The target is a bacterial glutaminyl-tRNA synthetase.

Target sequence: MKYSLLFFVVFSLFLSCTPADTSLRLEDKIVEAACGQCQFQLKSEKQSCDLAIRVNGKAYFVDGSSIDDHGDAHAADGFCQRIRNARVTGEISKGRFHAESFQVLPLE

Starting binder: SVEDRLEGFRNRVIFLKAYFERLRRNPPPGLKEKAEESLRIAREEFEEYVEAARRAGLLSEEDIELIREIRRMIEELKREIEAA

In silico complex, binder last:
Amino acid sequence: MKYSLLFFVVFSLFLSCTPADTSLRLEDKIVEAACGQCQFQLKSEKQSCDLAIRVNGKAYFVDGSSIDDHGDAHAADGFCQRIRNARVTGEISKGRFHAESFQVLPLE
Amino acid sequence: SVEDRLEGFRNRVIFLKAYFERLRRNPPPGLKEKAEESLRIAREEFEEYVEAARRAGLLSEEDIELIREIRRMIEELKREIEAA
Repeated sequence: MKYSLLFFVVFSLFLSCTPADTSLRLEDKIVEAACGQCQFQLKSEKQSCDLAIRVNGKAYFVDGSSIDDHGDAHAADGFCQRIRNARVTGEISKGRFHAESFQVLPLE
Repeated sequence: SVEDRLEGFRNRVIFLKAYFERLRRNPPPGLKEKAEESLRIAREEFEEYVEAARRAGLLSEEDIELIREIRRMIEELKREIEAA
């Protein structure tokens, strides 16, 4: 009985501790995409309109794809003015989304 | 926060203004009408948010000052588009 209790306590400690520097992989996932500063309340040192995604209520600036890669960002249907859906593959790490692929979906 | 949401609306107006001013030198067809529609929608969403925040008791004195600034920016851009 004594060794059984110690074994469970030690085992539980190993299962409960994962460092906070976790990454989350998105594979062929549909996310919201827009200007992070306009639509997702992201802050940056310079005043700019930068590509970001929002997934599960959290927003991340994007590396590996730029806001200008996807048409005129400043047009009425562009990322500066509205939220679009995108199909993405990549990794969220260190507070940013690192895109391996980024495909903006048609409106509707 | 309320301040962060209001800053988002402020940015949206700033970038719509920059977009309109860039394109008016060689305007595509329907630029004025599209800019008017984009500004109208931005204003509607902004005022809806402001009213919700006011009803919830979430507006500080600083938020009220920022709201006034955003309203002035919207009216100024509206006049600029109408005059083009």

All structures and outcomes below were computed by a model, and none has been tested experimentally.

Round 1 combined G8A, Y19Q and R22E in the binder's first helix. G8 had grazed target Q37 and C38, Y19 had rested against target H74, and R22 had no lasting contact. The combination was predicted to be damaging, and the starting design remained the incumbent. The model could not place the variant reliably, and the blame could not be divided among the mutations.

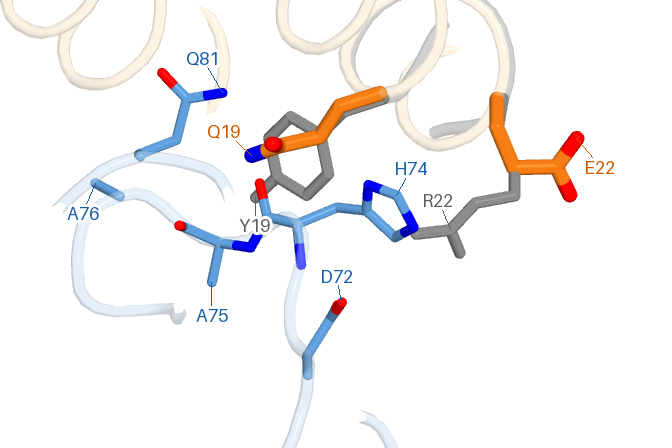
Y19Q and R22E are overlaid on the earlier pose near target D72, H74 and Q81, with old side chains gray, new ones orange and target residues blue. In every panel, a dashed line is a polar contact in that particular model; the text follows the consensus of the predictions, so the two can differ.

Round 2 made R10L, Y19N and R22Y. Binder R10 had brushed target Q47, while Y19 lay against target H74 and R22 had no regular partner. These too were predicted to be damaging, leaving the binding mode uncertain. Both rounds had removed the ring at position 19, making it a suspect, although neither isolated it.

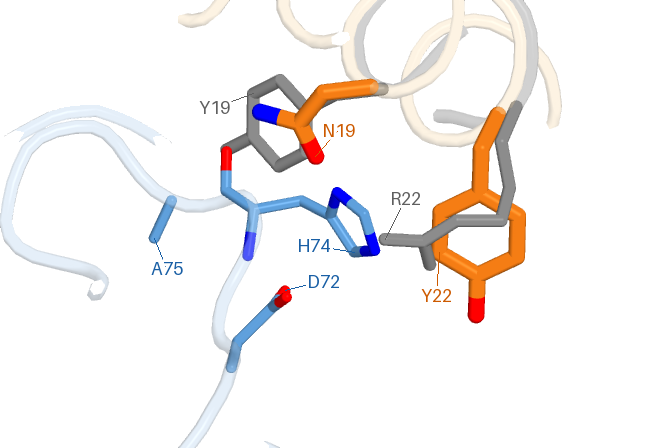
Y19N and R22Y are overlaid on the earlier pose beside target D72, H74 and A75.

In round 3, N11H replaced a first-helix asparagine that hydrogen-bonded to the backbone of target Q37. The prediction was that this would be damaging. No dependable complex emerged. Backbone hydrogen bonds demand precise geometry, which the bulkier histidine may have been unable to match.

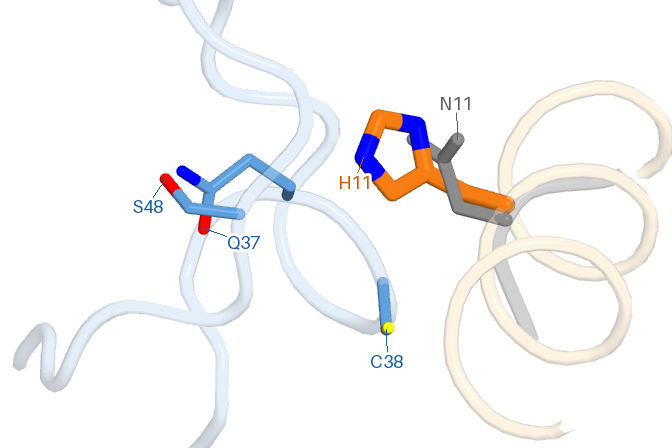
N11H is shown with target Q37, C38 and S48.

Round 4 tried G8K, at the glycine lying just within reach of target Q37 and C38. Lysine was predicted to be damaging, and the variant had no convincing placement. Glycine may let the helix approach this stretch closely, leaving little room for a long side chain.

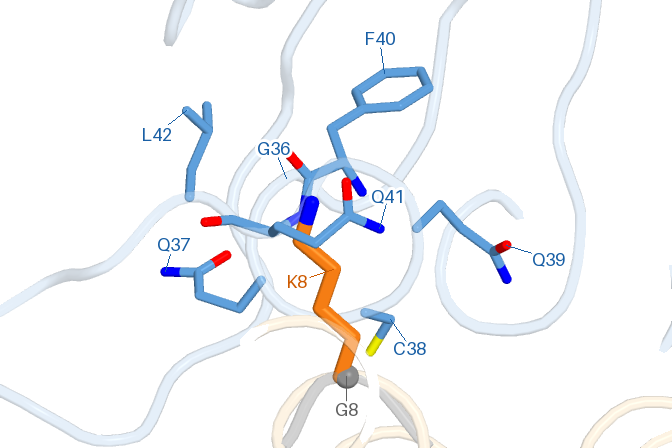
G8K is overlaid on the earlier pose along target G36 to L42.

Y19F, in round 5, removed only the hydroxyl from the tyrosine resting on target H74. Even this was predicted to be damaging, and the model failed to settle on a complex. A purely hydrophobic ring seemed insufficient here, although the starting contacts showed no role for the hydroxyl.

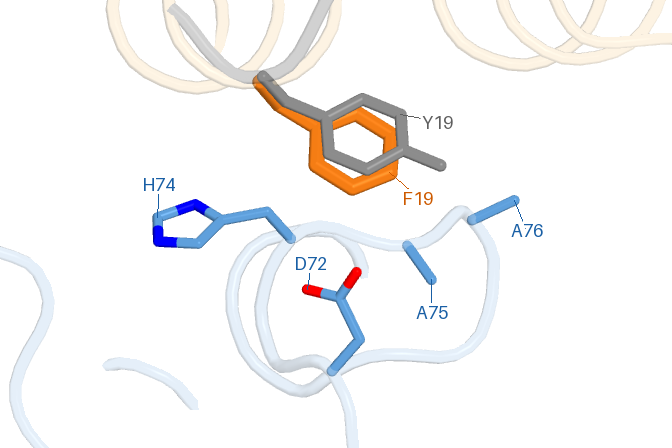
Y19F is overlaid on the earlier pose near target D72, H74, A75 and A76.

Round 6 introduced R12Q in the first helix, where arginine had made only glancing contact with target C38, Q39, C80 and Q81. The mutation was predicted to be advantageous and gave a new incumbent. Q12 packed against target C38 and hydrogen-bonded to Q81, while binder R5 gained a hydrogen bond to the C38 backbone. The shorter, neutral amide probably fitted a space where arginine could not settle.

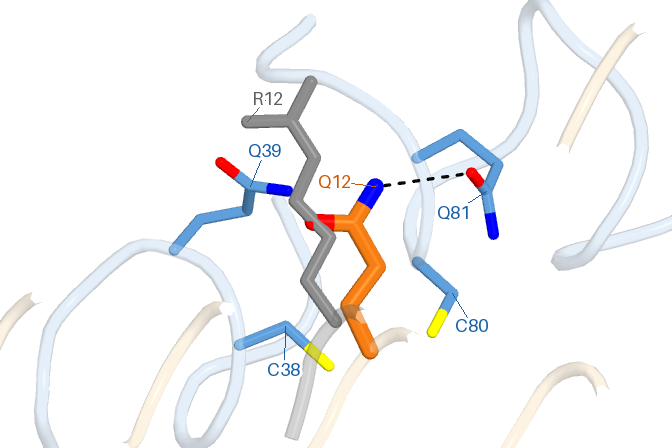
R12Q is shown among target C38, Q39, C80 and Q81.

Round 7 tested Y19Q alone. In the new incumbent, Y19 lay against target D72 and H74 and hydrogen-bonded to D72. The mutation was predicted to be severely damaging, with no trustworthy pose. Glutamine can form hydrogen bonds but offers no flat ring to H74, so polarity alone apparently fell short as well.

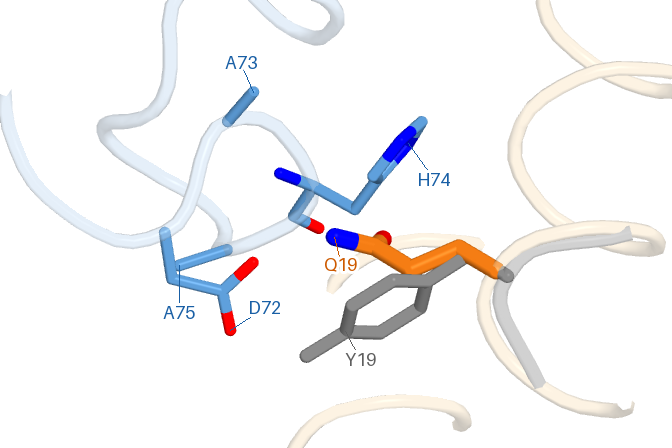
Y19Q is overlaid on the earlier pose beside target D72, A73, H74 and A75.

Round 8 turned to F15K, at a first-helix phenylalanine nestled against target C38, Q47, S48 and C49. A heavily damaging effect was predicted, and the model found no clear way to dock the binder. Lysine would exchange a broad nonpolar face for a charge, which is probably costly to bury beside the cysteines.

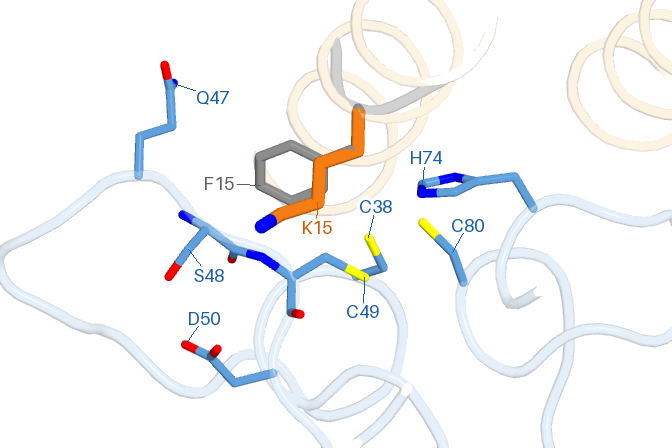
F15K is overlaid on the earlier pose near target C38, Q47, S48 and C49.

In round 9, F15L put an aliphatic side chain into that same patch. It was predicted to be damaging, though less so than lysine. L15 still reached target S48 and C49 but lost C38 and Q47. Binder N11 came to rest against target C38 and gave up its bond to the Q37 backbone. Leucine appeared to have suitable chemistry but too little surface.

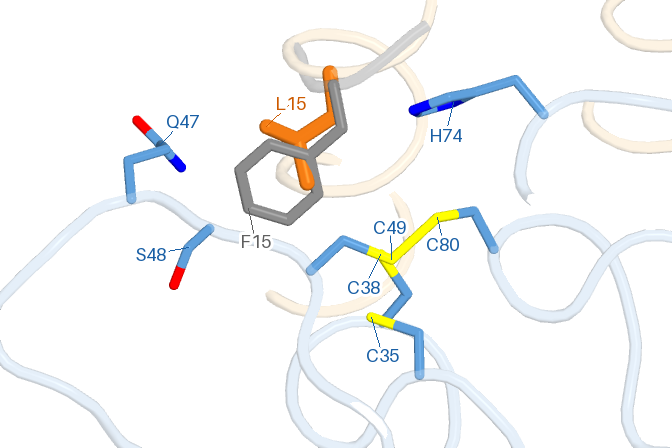
F15L is shown with target C35, C38, Q47, S48 and C49.

F15Y followed in round 10, adding a hydroxyl to the ring that sat against target C38 and Q47 to C49. This was predicted to be strongly damaging, and no reliable pose remained. The tip of the ring may face a spot with neither room nor a partner for a polar group.

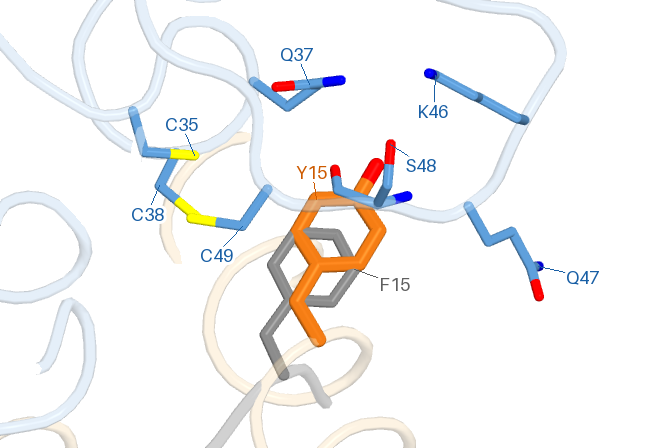
F15Y is shown with target C35, Q37, C38 and K46 to C49.

Round 11 reversed a charge in the binder's second helix with E45R, where glutamate had scarcely reached target Q81. The reversal was predicted to be advantageous and was carried forward. R45 hydrogen-bonded to the Q81 backbone, despite lying near the like charge of target R82. Binder F15 extended its packing to target C35 and Q37, and binder L16 met target H74. Binder D4 lost its salt bridge to target K43, while binder I14 and Y19 lost their packing with target Q47 and D72, respectively. Arginine's reach to the backbone and the fuller seating of F15 presumably outweighed these costs.

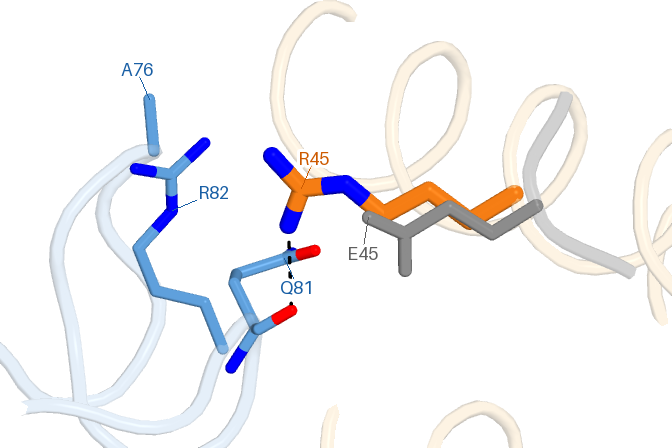
E45R is shown with target A76, Q81 and R82.

Round 12 made R5Q near the start of the first helix, where arginine hydrogen-bonded to the backbone of target C38. The change was predicted to be very damaging. Q5 lost that bond and merely brushed target Q41, suggesting that arginine's length or charge mattered here.

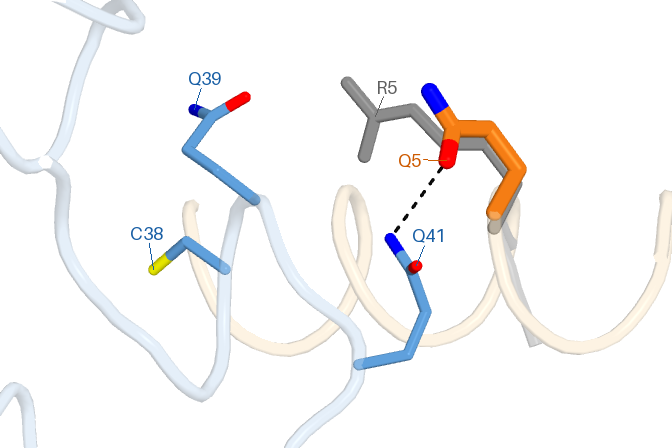
R5Q is shown with target C38, Q39 and Q41.

With F15W, round 13 enlarged the ring that now touched target C35, Q37, C38, Q47, S48 and C49. Tryptophan was predicted to be highly damaging. It kept target Q47 to C49, reached C80 and H74, and even hydrogen-bonded to H74, but it left C35, Q37 and C38. The larger ring probably could not occupy phenylalanine's seat, and its new contacts did not compensate.

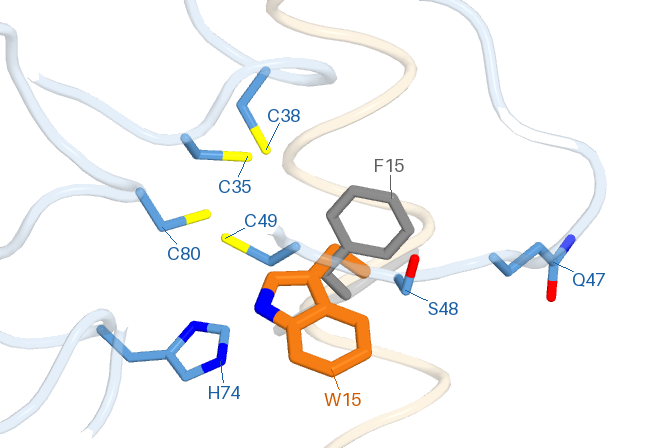
F15W is shown among target C35, C38, Q47 to C49, H74 and C80.

Round 14 tried G8L at the glycine skimming target Q37 and C38. The predicted result was sharply damaging, with no credible complex. Since hydrophobic leucine and charged lysine had both fared poorly, crowding seemed the likeliest shared cause.

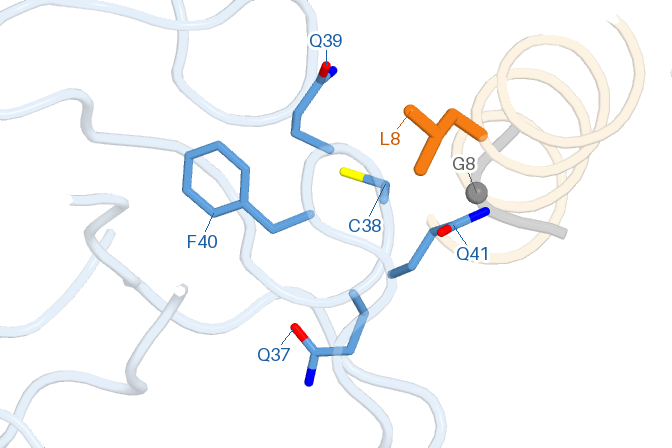
G8L is shown beside target Q37 to Q41.

Round 15 made Y19H, at a tyrosine whose remaining packing partner was target H74. Histidine was predicted to be advantageous, and this variant became the incumbent. H19 also lay against H74, so the contacts did not explain the gain. A ring bearing a polar group may suit this site near target D72, with histidine fitting more compactly than tyrosine.

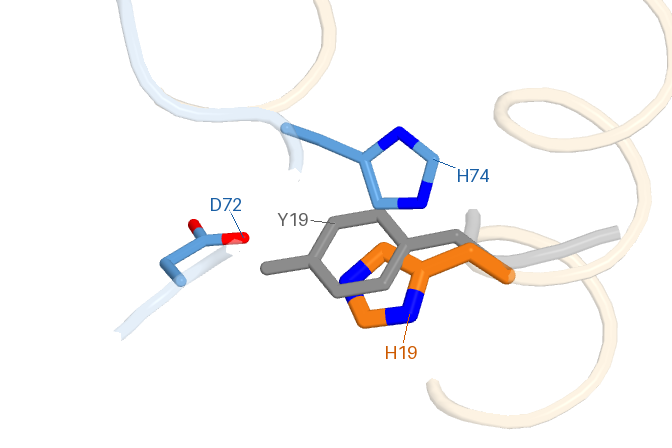
Y19H is shown with target D72 and H74.

In round 16, H19F exchanged the histidine resting on target H74 for a nonpolar ring. The model predicted the exchange to be damaging, so histidine stayed. F19 preserved the packing, and binder K34 even gained a salt bridge to target D72. Again the contacts gave no explanation, but the result agreed with round 5 in suggesting a preference for a polar ring.

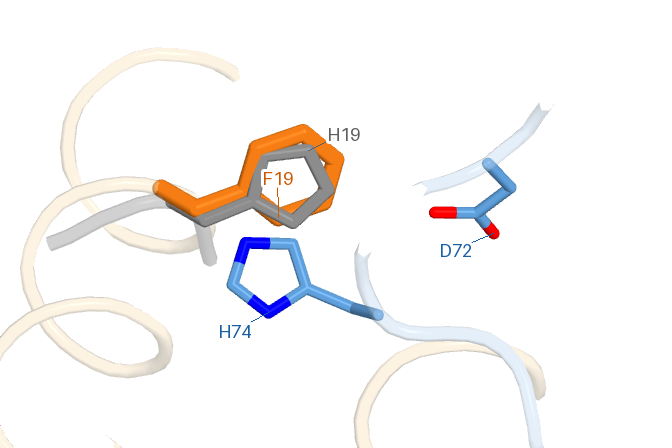
H19F is shown with target D72 and H74.

Round 17 tested R5N, with the arginine now hydrogen-bonded to target Q39 as well as the C38 backbone. Asparagine was predicted to be severely damaging. N5 bonded to target Q41 instead, and binder D4 regained its salt bridge to target K43. However, binder Q12 lost its packing with target C80, and binder L16 and S38 lost theirs with target H74. The shorter side chain may have shifted the binder, loosening the far side of the interface.

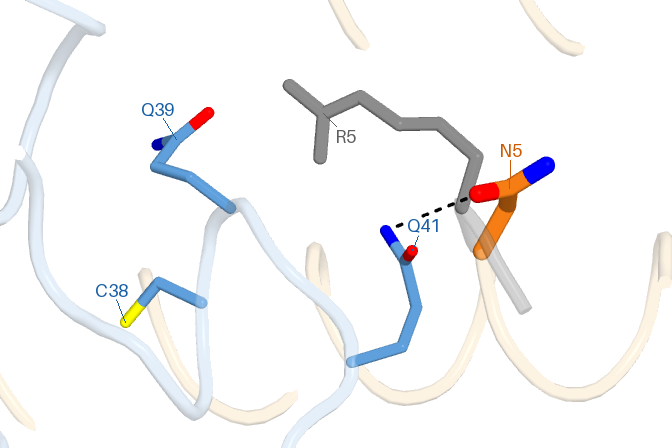
R5N is shown with target C38, Q39 and Q41.

Round 18 combined E7Y, A42L and M73L, in the first, second and third helices respectively. Binder A42 had lightly touched target Q81, and the other two had no persistent contact. Together they were predicted to be advantageous, and all three were kept. L42 still only grazed Q81, and Y7 and L73 remained without partners. Binder I14 regained target Q47, while binder R5 lost its hydrogen bonds and binder I41 its packing with target Q81. These contacts did not account for the gain. Better packing within the binder was possible, but no single mutation could be credited.

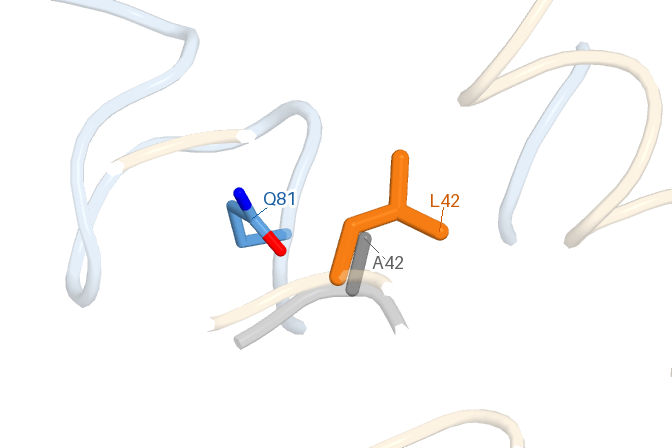
A42L is shown beside target Q81.

Round 19 made R5S, at an arginine that by then only skimmed target C38 and Q39. The mutation was predicted to be strongly damaging and was discarded. S5 had no lasting contact, binder Q12 lost its hydrogen bonds to target Q81 and the C80 backbone, and binder F15 lost target C35. Binder R45 also lay close to the like-charged target R82. R5's own faint contacts could not explain so large an effect, but its length or charge may have helped orient the whole helix.

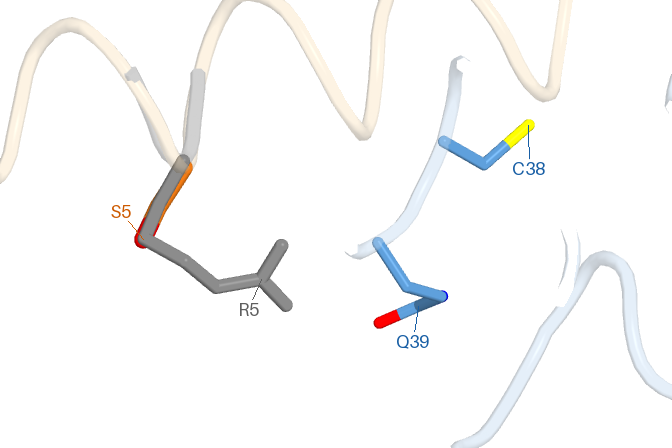
R5S is shown with target C38 and Q39.

The best design was the incumbent from round 18, carrying E7Y, R12Q, Y19H, A42L, E45R and M73L. It was predicted to be far better than the start, with a confidently modelled interface.

Final binder: SVEDRLYGFRNQVIFLKAHFERLRRNPPPGLKEKAEESLRILRERFEEYVEAARRAGLLSEEDIELIREIRRLIEELKREIEAA

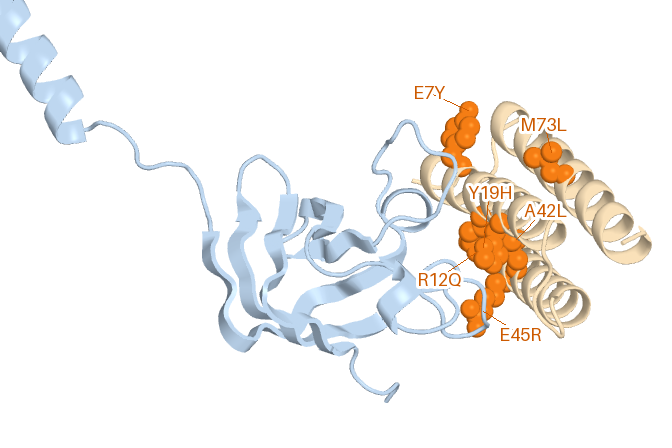
The whole final complex is shown with the target pale blue, the binder pale orange and the side chains that differ from the start as orange spheres.

The predictions favored a first helix centered on F15, seated against target C35, Q37, C38 and Q47 to C49. Smaller, larger, hydroxylated and charged replacements all did worse. Around it, they favored the amides of N11, bonding to the target Q37 backbone, and Q12, packing against target C38 and C80 and bonding to C80 and Q81. Target H74 was best met by a polar ring at binder position 19, preferably histidine, with L16 alongside. Binder D4 and I14 added packing against target Q41 and Q47, respectively.

In the second helix, the predictions favored arginine at position 45, reaching the backbone of target A76 and Q81. Binder S38 bonded to target H74 and Q81, and binder I41 rested on target A76, although neither was varied. The changes to avoid were bulk at binder G8, histidine at 11, glutamine or phenylalanine at 19, and shorter neutral side chains in place of R5, even when that arginine appeared to touch very little.